# Substitutions in a minibinder designed against an alphaproteobacterial hydrolase

The target is a hydrolase from Alphaproteobacteria, and the sequence shown may be one domain of it. Its site consists mostly of loops, with some helix and strand positions, and mixes aromatic, polar and charged side chains.

Target sequence: MSRPTLIPVADAARAPAPPTPGGTGEEAVDTLARTLWGEARGEPVRGIEAVAAVIVNRVRAAERRGGFWWGGSVVAVCRKPYQFSCWNADDPNRPQLLAVTAADPVFATCLRVARRAVAGLLPDPTGGATHYHALGLHPDWAAGHTPSAEIGRHLFYTTTE

Starting binder of 80 residues: MKALELLRHFSQGILNIETPLEFVEFMRMVFNNLGIKYDVKKLFKIPKEEFKEYLKRIDELIEKGDNKGLEELLRKVASQ

Here is the predicted structure of the unmutated complex.
Amino acid sequence: MSRPTLIPVADAARAPAPPTPGGTGEEAVDTLARTLWGEARGEPVRGIEAVAAVIVNRVRAAERRGGFWWGGSVVAVCRKPYQFSCWNADDPNRPQLLAVTAADPVFATCLRVARRAVAGLLPDPTGGATHYHALGLHPDWAAGHTPSAEIGRHLFYTTTE
Amino acid sequence: MKALELLRHFSQGILNIETPLEFVEFMRMVFNNLGIKYDVKKLFKIPKEEFKEYLKRIDELIEKGDNKGLEELLRKVASQ
Repeated sequence: MSRPTLIPVADAARAPAPPTPGGTGEEAVDTLARTLWGEARGEPVRGIEAVAAVIVNRVRAAERRGGFWWGGSVVAVCRKPYQFSCWNADDPNRPQLLAVTAADPVFATCLRVARRAVAGLLPDPTGGATHYHALGLHPDWAAGHTPSAEIGRHLFYTTTE
Repeated sequence: MKALELLRHFSQGILNIETPLEFVEFMRMVFNNLGIKYDVKKLFKIPKEEFKEYLKRIDELIEKGDNKGLEELLRKVASQ
């Protein structure tokens, strides 16, 4: 469930600034790996790869357009306020998100997937998706659209017409 | 929270929205975070020339720092 919730105004002013676009490869890998852990740590590896592909697809879409509202680098897309709830200051999983290390086998998998994704070496199993939601949810934005893939416990969608 | 505060995070690149799904997903993100009710089927029916004008107006109001104008426009779009 990655749809944002309404966040109290007082905390929005203290939210971390988005990292500089085009940060180091180490920063991009770490940020992506933590995002994958927060979004997909309960998924099979292919599901983790699929969420990584969505993030890369968003970066590529923004690059093709000279910018887009969801951000133009891996770090920017992952950290865009109100997009991935695991980064919200009030998310109950935020302390573990920040503390988790490669000693955790799931996070180690997220790191390996993130390295391949940032290096441009991760195949895209989603058919170019930029959106997804959990199975069993029926978000109103998905009504009338055919998913491009079902991977793990998620349905994936492209924005192409 | 205030519309201007939310939309400061998204001001760059909103004019690059081109498809109905892109428009609707952006507006849903905005409306959900501001607690504005909307009908997603009506949003999908807004033709491109109209939603591009709405996005241009939103971008202008962000630039001016006009929170009241943003809230009024967003509620107008939601009531389509």

All structures and binding changes described here are computed, not measured. Each step alters the parent sequence, meaning the best binder so far, and is judged against it. Substituted residues always belong to the binder.

## 1. p.Glu5Asp and p.Phe26His

Glu5, in helix 1, has no steady partner on the target, while Phe26, in helix 2, rests against target Trp69. The predicted effect on binding, judged against the parent sequence, is a reduction. The variant cannot be placed reliably and is dropped. Polar histidine may suit the tryptophan ring less well than phenylalanine, but the two substitutions are not separated.

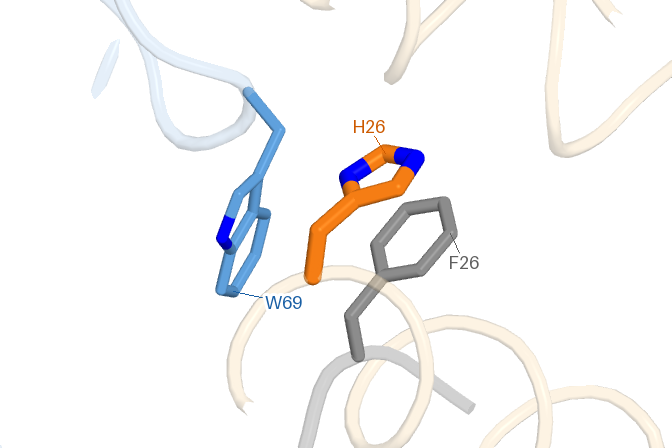
Binder p.Phe26His beside target Trp69, with the old side chain in gray, the new one in orange and target residues in blue. Here and below, any dashes link polar atoms that lie close in one sampled model; the discussion ignores those that don't recur across predictions.

## 2. p.Gly13Thr and p.Phe44Asn

Loop residue Gly13 grazes target Gly67, Phe68 and Trp69, and Phe44, in helix 3, lies against target His145. The pair is predicted to bind far more loosely than the parent sequence, which is retained. No dependable complex emerges. Threonine might crowd the loop or restrict a backbone shape open to glycine, although position 44 could also contribute.

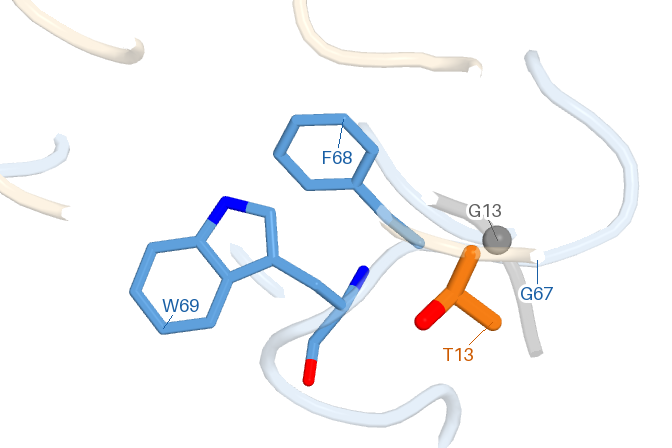
Binder p.Gly13Thr near target Gly67, Phe68 and Trp69.

## 3. p.Met1Tyr and p.Phe10Leu

The terminal Met1 touches target Tyr82, and Phe10, in helix 1, meets target Trp69, Lys80 and Tyr82. Modelled binding shows a large regression from the parent sequence, and neither substitution is kept. The binding arrangement is uncertain. Leucine may be unable to cover the surface that a flat ring does, but the new tyrosine could share responsibility.

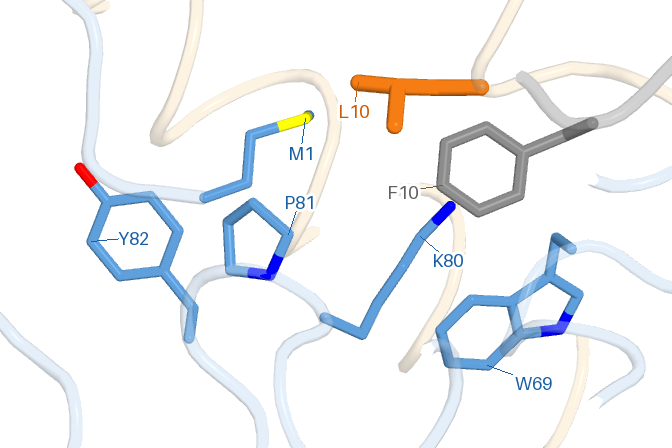
Binder p.Phe10Leu among target Trp69, Lys80, Pro81 and Tyr82.

## 4. p.Gly13Asp and p.Asn16Ser

Gly13 brushes the target loop from Gly67 to Trp69. Binder loop residue Asn16 hydrogen-bonds to the backbone of target Arg65 and Gly67 and leans on Arg65 and Phe68. The variant is expected to underperform the parent sequence by a wide margin and is discarded. Its placement is unresolved. Serine may be too short for those bonds, or aspartate may disturb the loop.

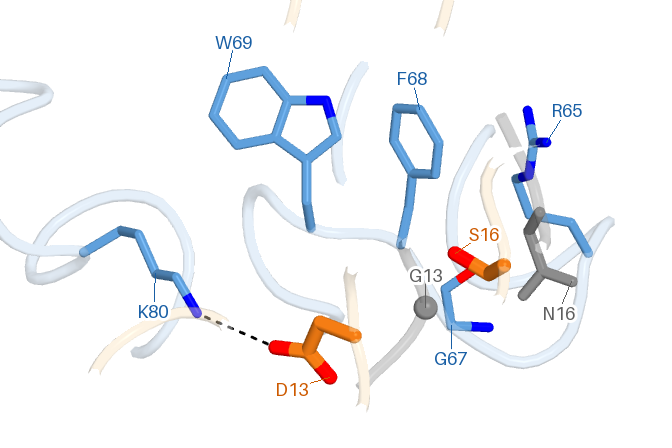
Binder p.Asn16Ser and p.Gly13Asp near target Arg65, Gly67, Phe68 and Trp69.

## 5. p.Phe44Arg

Phe44 presents its ring from helix 3 to target His145. The computed effect of the substitution on binding is an improvement, and the variant becomes the parent sequence. Arg44 hydrogen-bonds to the backbone of target Ala143, while binder Thr19 loses contact with target Glu161. This position plausibly suits a polar side chain better than a hydrophobic ring.

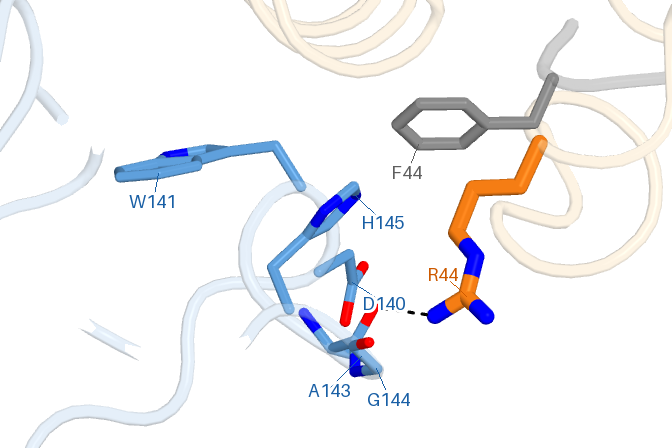
Binder p.Phe44Arg beside target Ala143, Gly144 and His145.

## 6. p.Glu22Asp and p.Glu25Asp

In helix 2, Glu22 forms a salt bridge with target Arg65 and touches Phe68 and Thr159, while Glu25 lies against target His131 and Trp141. The pair is modelled as binding much more loosely than the parent sequence and is set aside. No reliable geometry is obtained. Both substitutions preserve charge but remove a methylene group, so shorter reach or aspartate's lower helix propensity may be responsible.

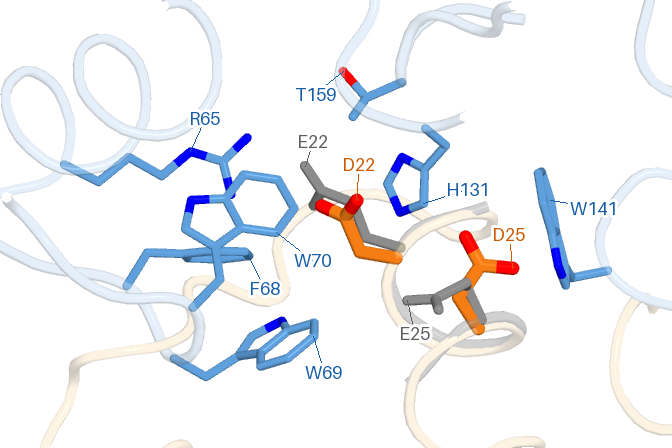
Binder p.Glu22Asp and p.Glu25Asp, laid onto the parent's pose, near target Arg65, His131, Trp141 and Thr159.

## 7. p.Arg28Thr and p.Asn33Val

Arg28 contacts target Trp141 and Asn33 contacts target Tyr82, both from helix 2. Predicted binding shows a large improvement on the parent sequence, and both substitutions are carried forward.

Thr28 only skims target Asp140, and Val33 stays against Tyr82. Binder Glu25 gains a hydrogen bond to target His131 and contact with Trp69, binder Tyr38 settles against Asp140, and binder Met1 leaves Tyr82. Valine may offer the tyrosine ring a better nonpolar partner, and removing the long arginine may let the helix sit closer. Neither can be credited alone.

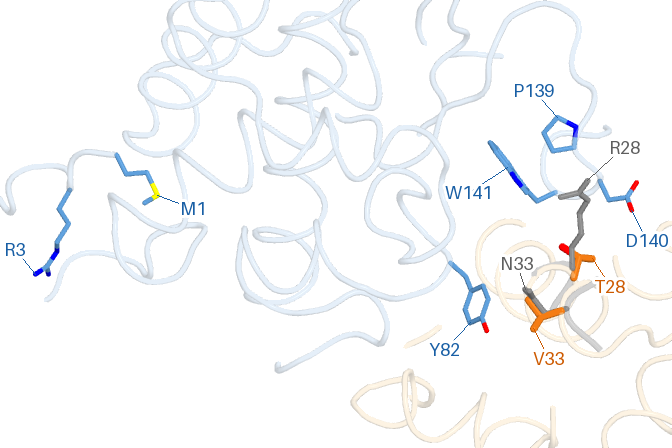
Binder p.Arg28Thr and p.Asn33Val with target Tyr82, Asp140 and Trp141.

## 8. p.Glu25Asn

Glu25 now touches target Trp69, His131 and Trp141 and hydrogen-bonds to His131. The binder with p.Glu25Asn is predicted to outbind the parent sequence and replaces it. Asn25 keeps the hydrogen bond and the His131 and Trp141 contacts, giving up Trp69. A neutral amide probably costs less than a carboxylate to withdraw from water among these rings.

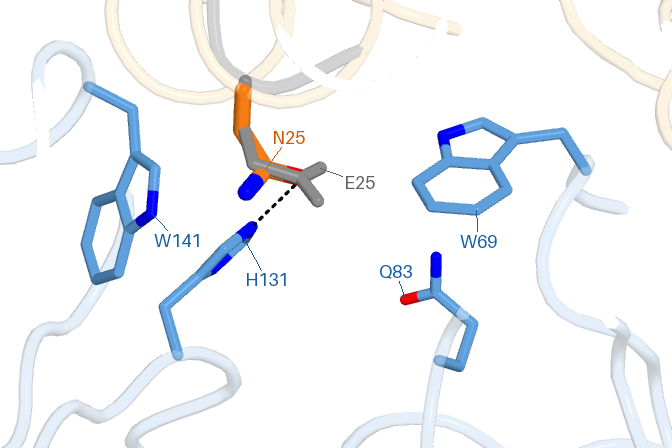
Binder p.Glu25Asn among target Trp69, Gln83, His131 and Trp141.

## 9. p.Leu21Glu and p.Arg44Phe

Leu21, in helix 2, nestles against target His131, Trp141 and His145, and Arg44 now rests on target Ala143. The modelled effect on binding is a large reduction, so the parent sequence stands.

Glu21 makes only glancing contact with target His145 and Thr159, and Phe44 returns to His145. Among other shifts, hydrogen bonds from binder Gln12 to target Trp69 and from binder Glu22 to target Thr159 disappear. A charge probably fits leucine's aromatic surroundings poorly, and reversing step 5 may add to the cost.

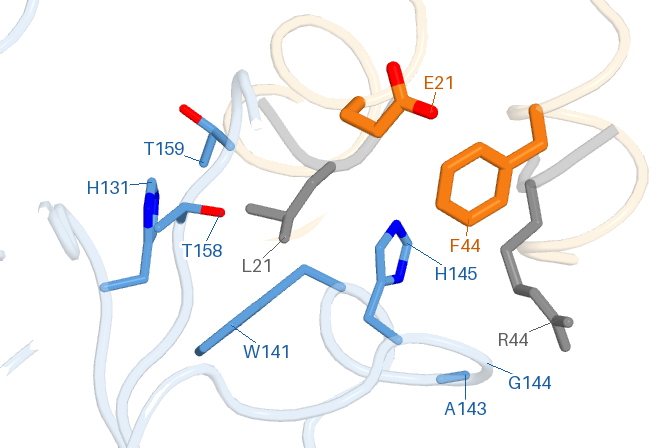
Binder p.Leu21Glu and p.Arg44Phe near target His131, Trp141, Ala143 and His145.

## 10. p.Leu21Lys

Leu21, which adjoins the rings of target His131, Trp141 and His145, is here replaced alone. Binding is expected to be looser than for the parent sequence, and leucine stays. Lys21 touches target His145, Thr159 and Glu161 and hydrogen-bonds to the Thr158 backbone, but leaves His131 and Trp141. Binder Val24 also loses Trp141. The new bond apparently cannot repay the lost nonpolar packing.

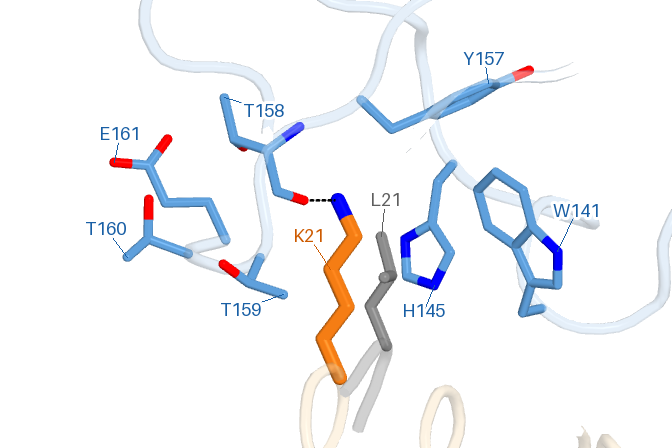
Binder p.Leu21Lys with target Trp141, His145, Thr158, Thr159 and Glu161.

## 11. p.Asn16Trp

Asn16 ties its loop to the backbone of target Arg65 and Gly67 and also touches Phe68. Computed binding shows a regression from the parent sequence, and the substitution is dropped. Trp16 still contacts Arg65 and Phe68 and bonds to the Arg65 backbone, but the Gly67 bond is gone, as is that between binder Glu22 and target Thr159. A compact amide seems to match this backbone better than a large ring.

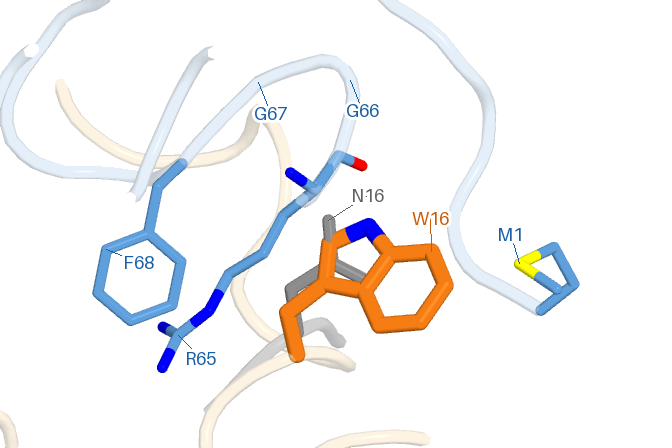
Binder p.Asn16Trp beside target Arg65, Gly66, Gly67 and Phe68.

## 12. p.Phe10Ile

From helix 1, Phe10 spans target Trp69, Lys80, Pro81 and Tyr82. The binder with p.Phe10Ile is predicted to fall far short of the parent sequence and is not kept. Ile10 touches Lys80 and Pro81 but neither aromatic residue. Its backbone bonds to Lys80, while binder His9 loses its own such bond. Hydrophobicity alone appears insufficient without the ring's reach, consistent with step 3.

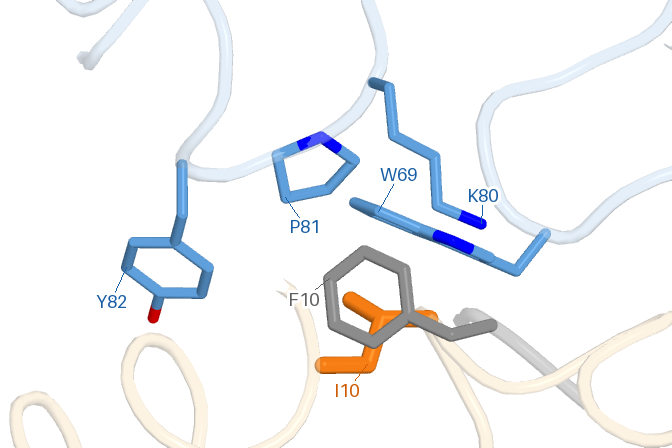
Binder p.Phe10Ile among target Trp69, Lys80, Pro81 and Tyr82.

## 13. p.Arg44Trp

Arg44, in helix 3, lies against target Ala143. The expected effect on binding, relative to the parent sequence, is a reduction, and arginine remains. Trp44 contacts target Trp141 and His145, while binder Leu21 loses Trp141. The bulky ring may compete with leucine for that surface, and like phenylalanine it fares worse than arginine here.

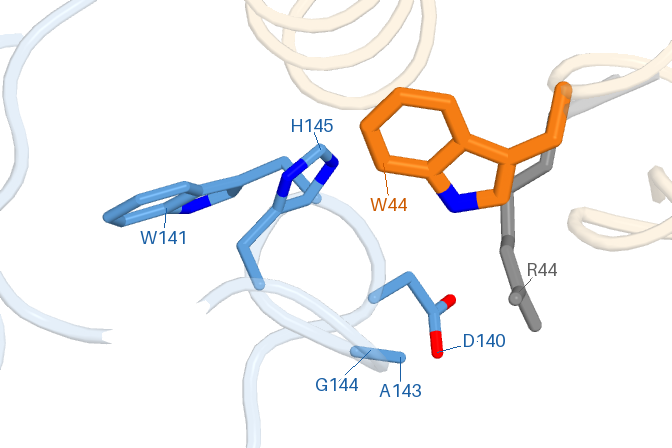
Binder p.Arg44Trp near target Trp141, Ala143 and His145.

## 14. p.Arg44Asp

This substitution reverses the charge of Arg44, the neighbor of target Ala143. Predicted binding is about indistinguishable from that of the parent sequence, which is kept. Asp44 hydrogen-bonds to target His145, and binder Leu21 gains contact with target Tyr157. Since either charge serves, the gain in step 5 probably reflects polarity or removal of the ring more than positive charge.

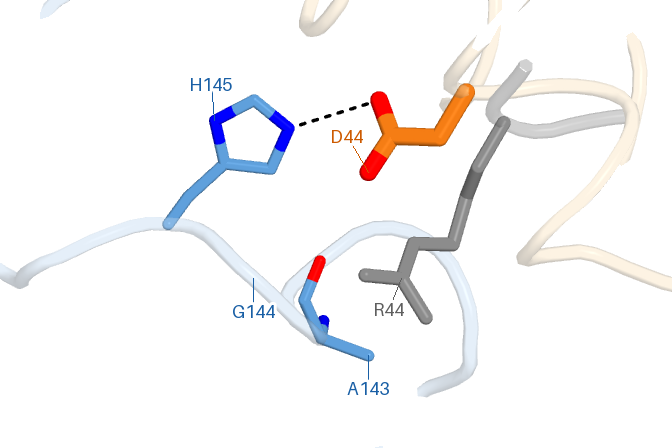
Binder p.Arg44Asp beside target Ala143, Gly144 and His145.

## 15. p.Gln12Asp

Loop residue Gln12 shares a backbone-to-backbone hydrogen bond with target Trp69. Modelled binding shows essentially no change, and the parent sequence is retained. Asp12 makes the same bond, which likely explains the tolerance, since the side chain takes no part in it.

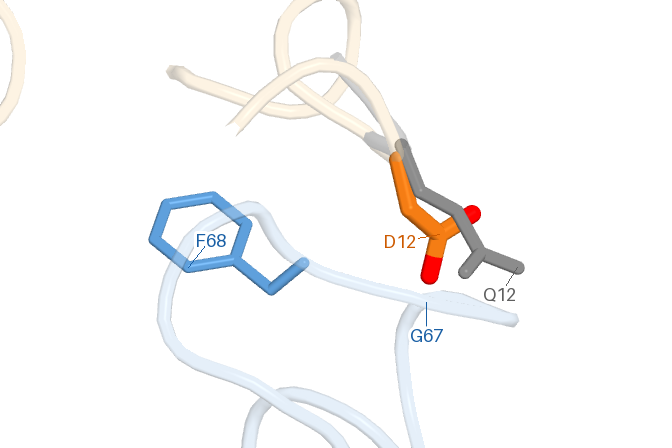
Binder p.Gln12Asp near target Gly67 and Phe68.

## Final design and target preferences

The best design is that of step 8, carrying p.Glu25Asn, p.Arg28Thr, p.Asn33Val and p.Phe44Arg. It is predicted to bind far better than the starting binder, and its interface is modelled with confidence.

Final sequence: MKALELLRHFSQGILNIETPLEFVNFMTMVFNVLGIKYDVKKLRKIPKEEFKEYLKRIDELIEKGDNKGLEELLRKVASQ

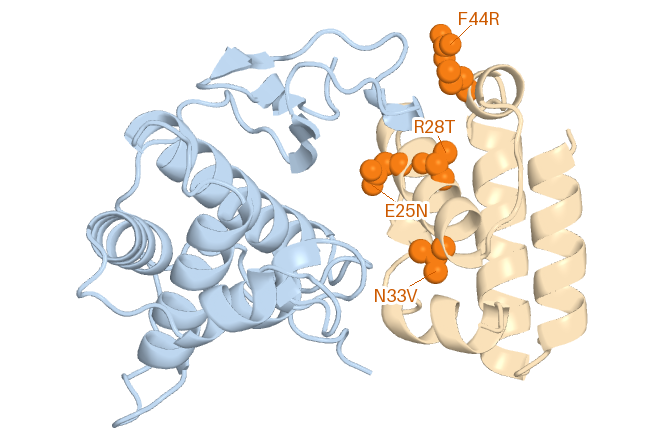
The whole final complex, with the target in pale blue, the binder in pale orange and side chains that differ from the start as orange spheres.

The predictions favor a binder that covers two aromatic patches on the target. At target Trp69 and Tyr82, they favor a phenylalanine ring at binder position 10, supported by nonpolar Leu6, Ile17, Phe26, Met29 and Val33, none of which is tested alone. At target His131, Trp141 and His145, they favor leucine at binder position 21 and a neutral, hydrogen-bonding asparagine at 25. Binder Thr28 and Val33 are favored as a pair.

Around these patches, the preferred models place a small amide at binder position 16 against the backbone of target Arg65 and Gly67, and retain the salt bridge from binder Glu22 to Arg65. Binder position 44 accepts arginine or aspartate, and position 12 glutamine or aspartate.

The predictions argue against a charge at binder position 21, a branched aliphatic residue at 10, tryptophan at 16 and aromatic bulk at 44. Replacing Gly13 or Phe26, or shortening Glu22, also looks unfavorable, although that evidence comes only from paired substitutions.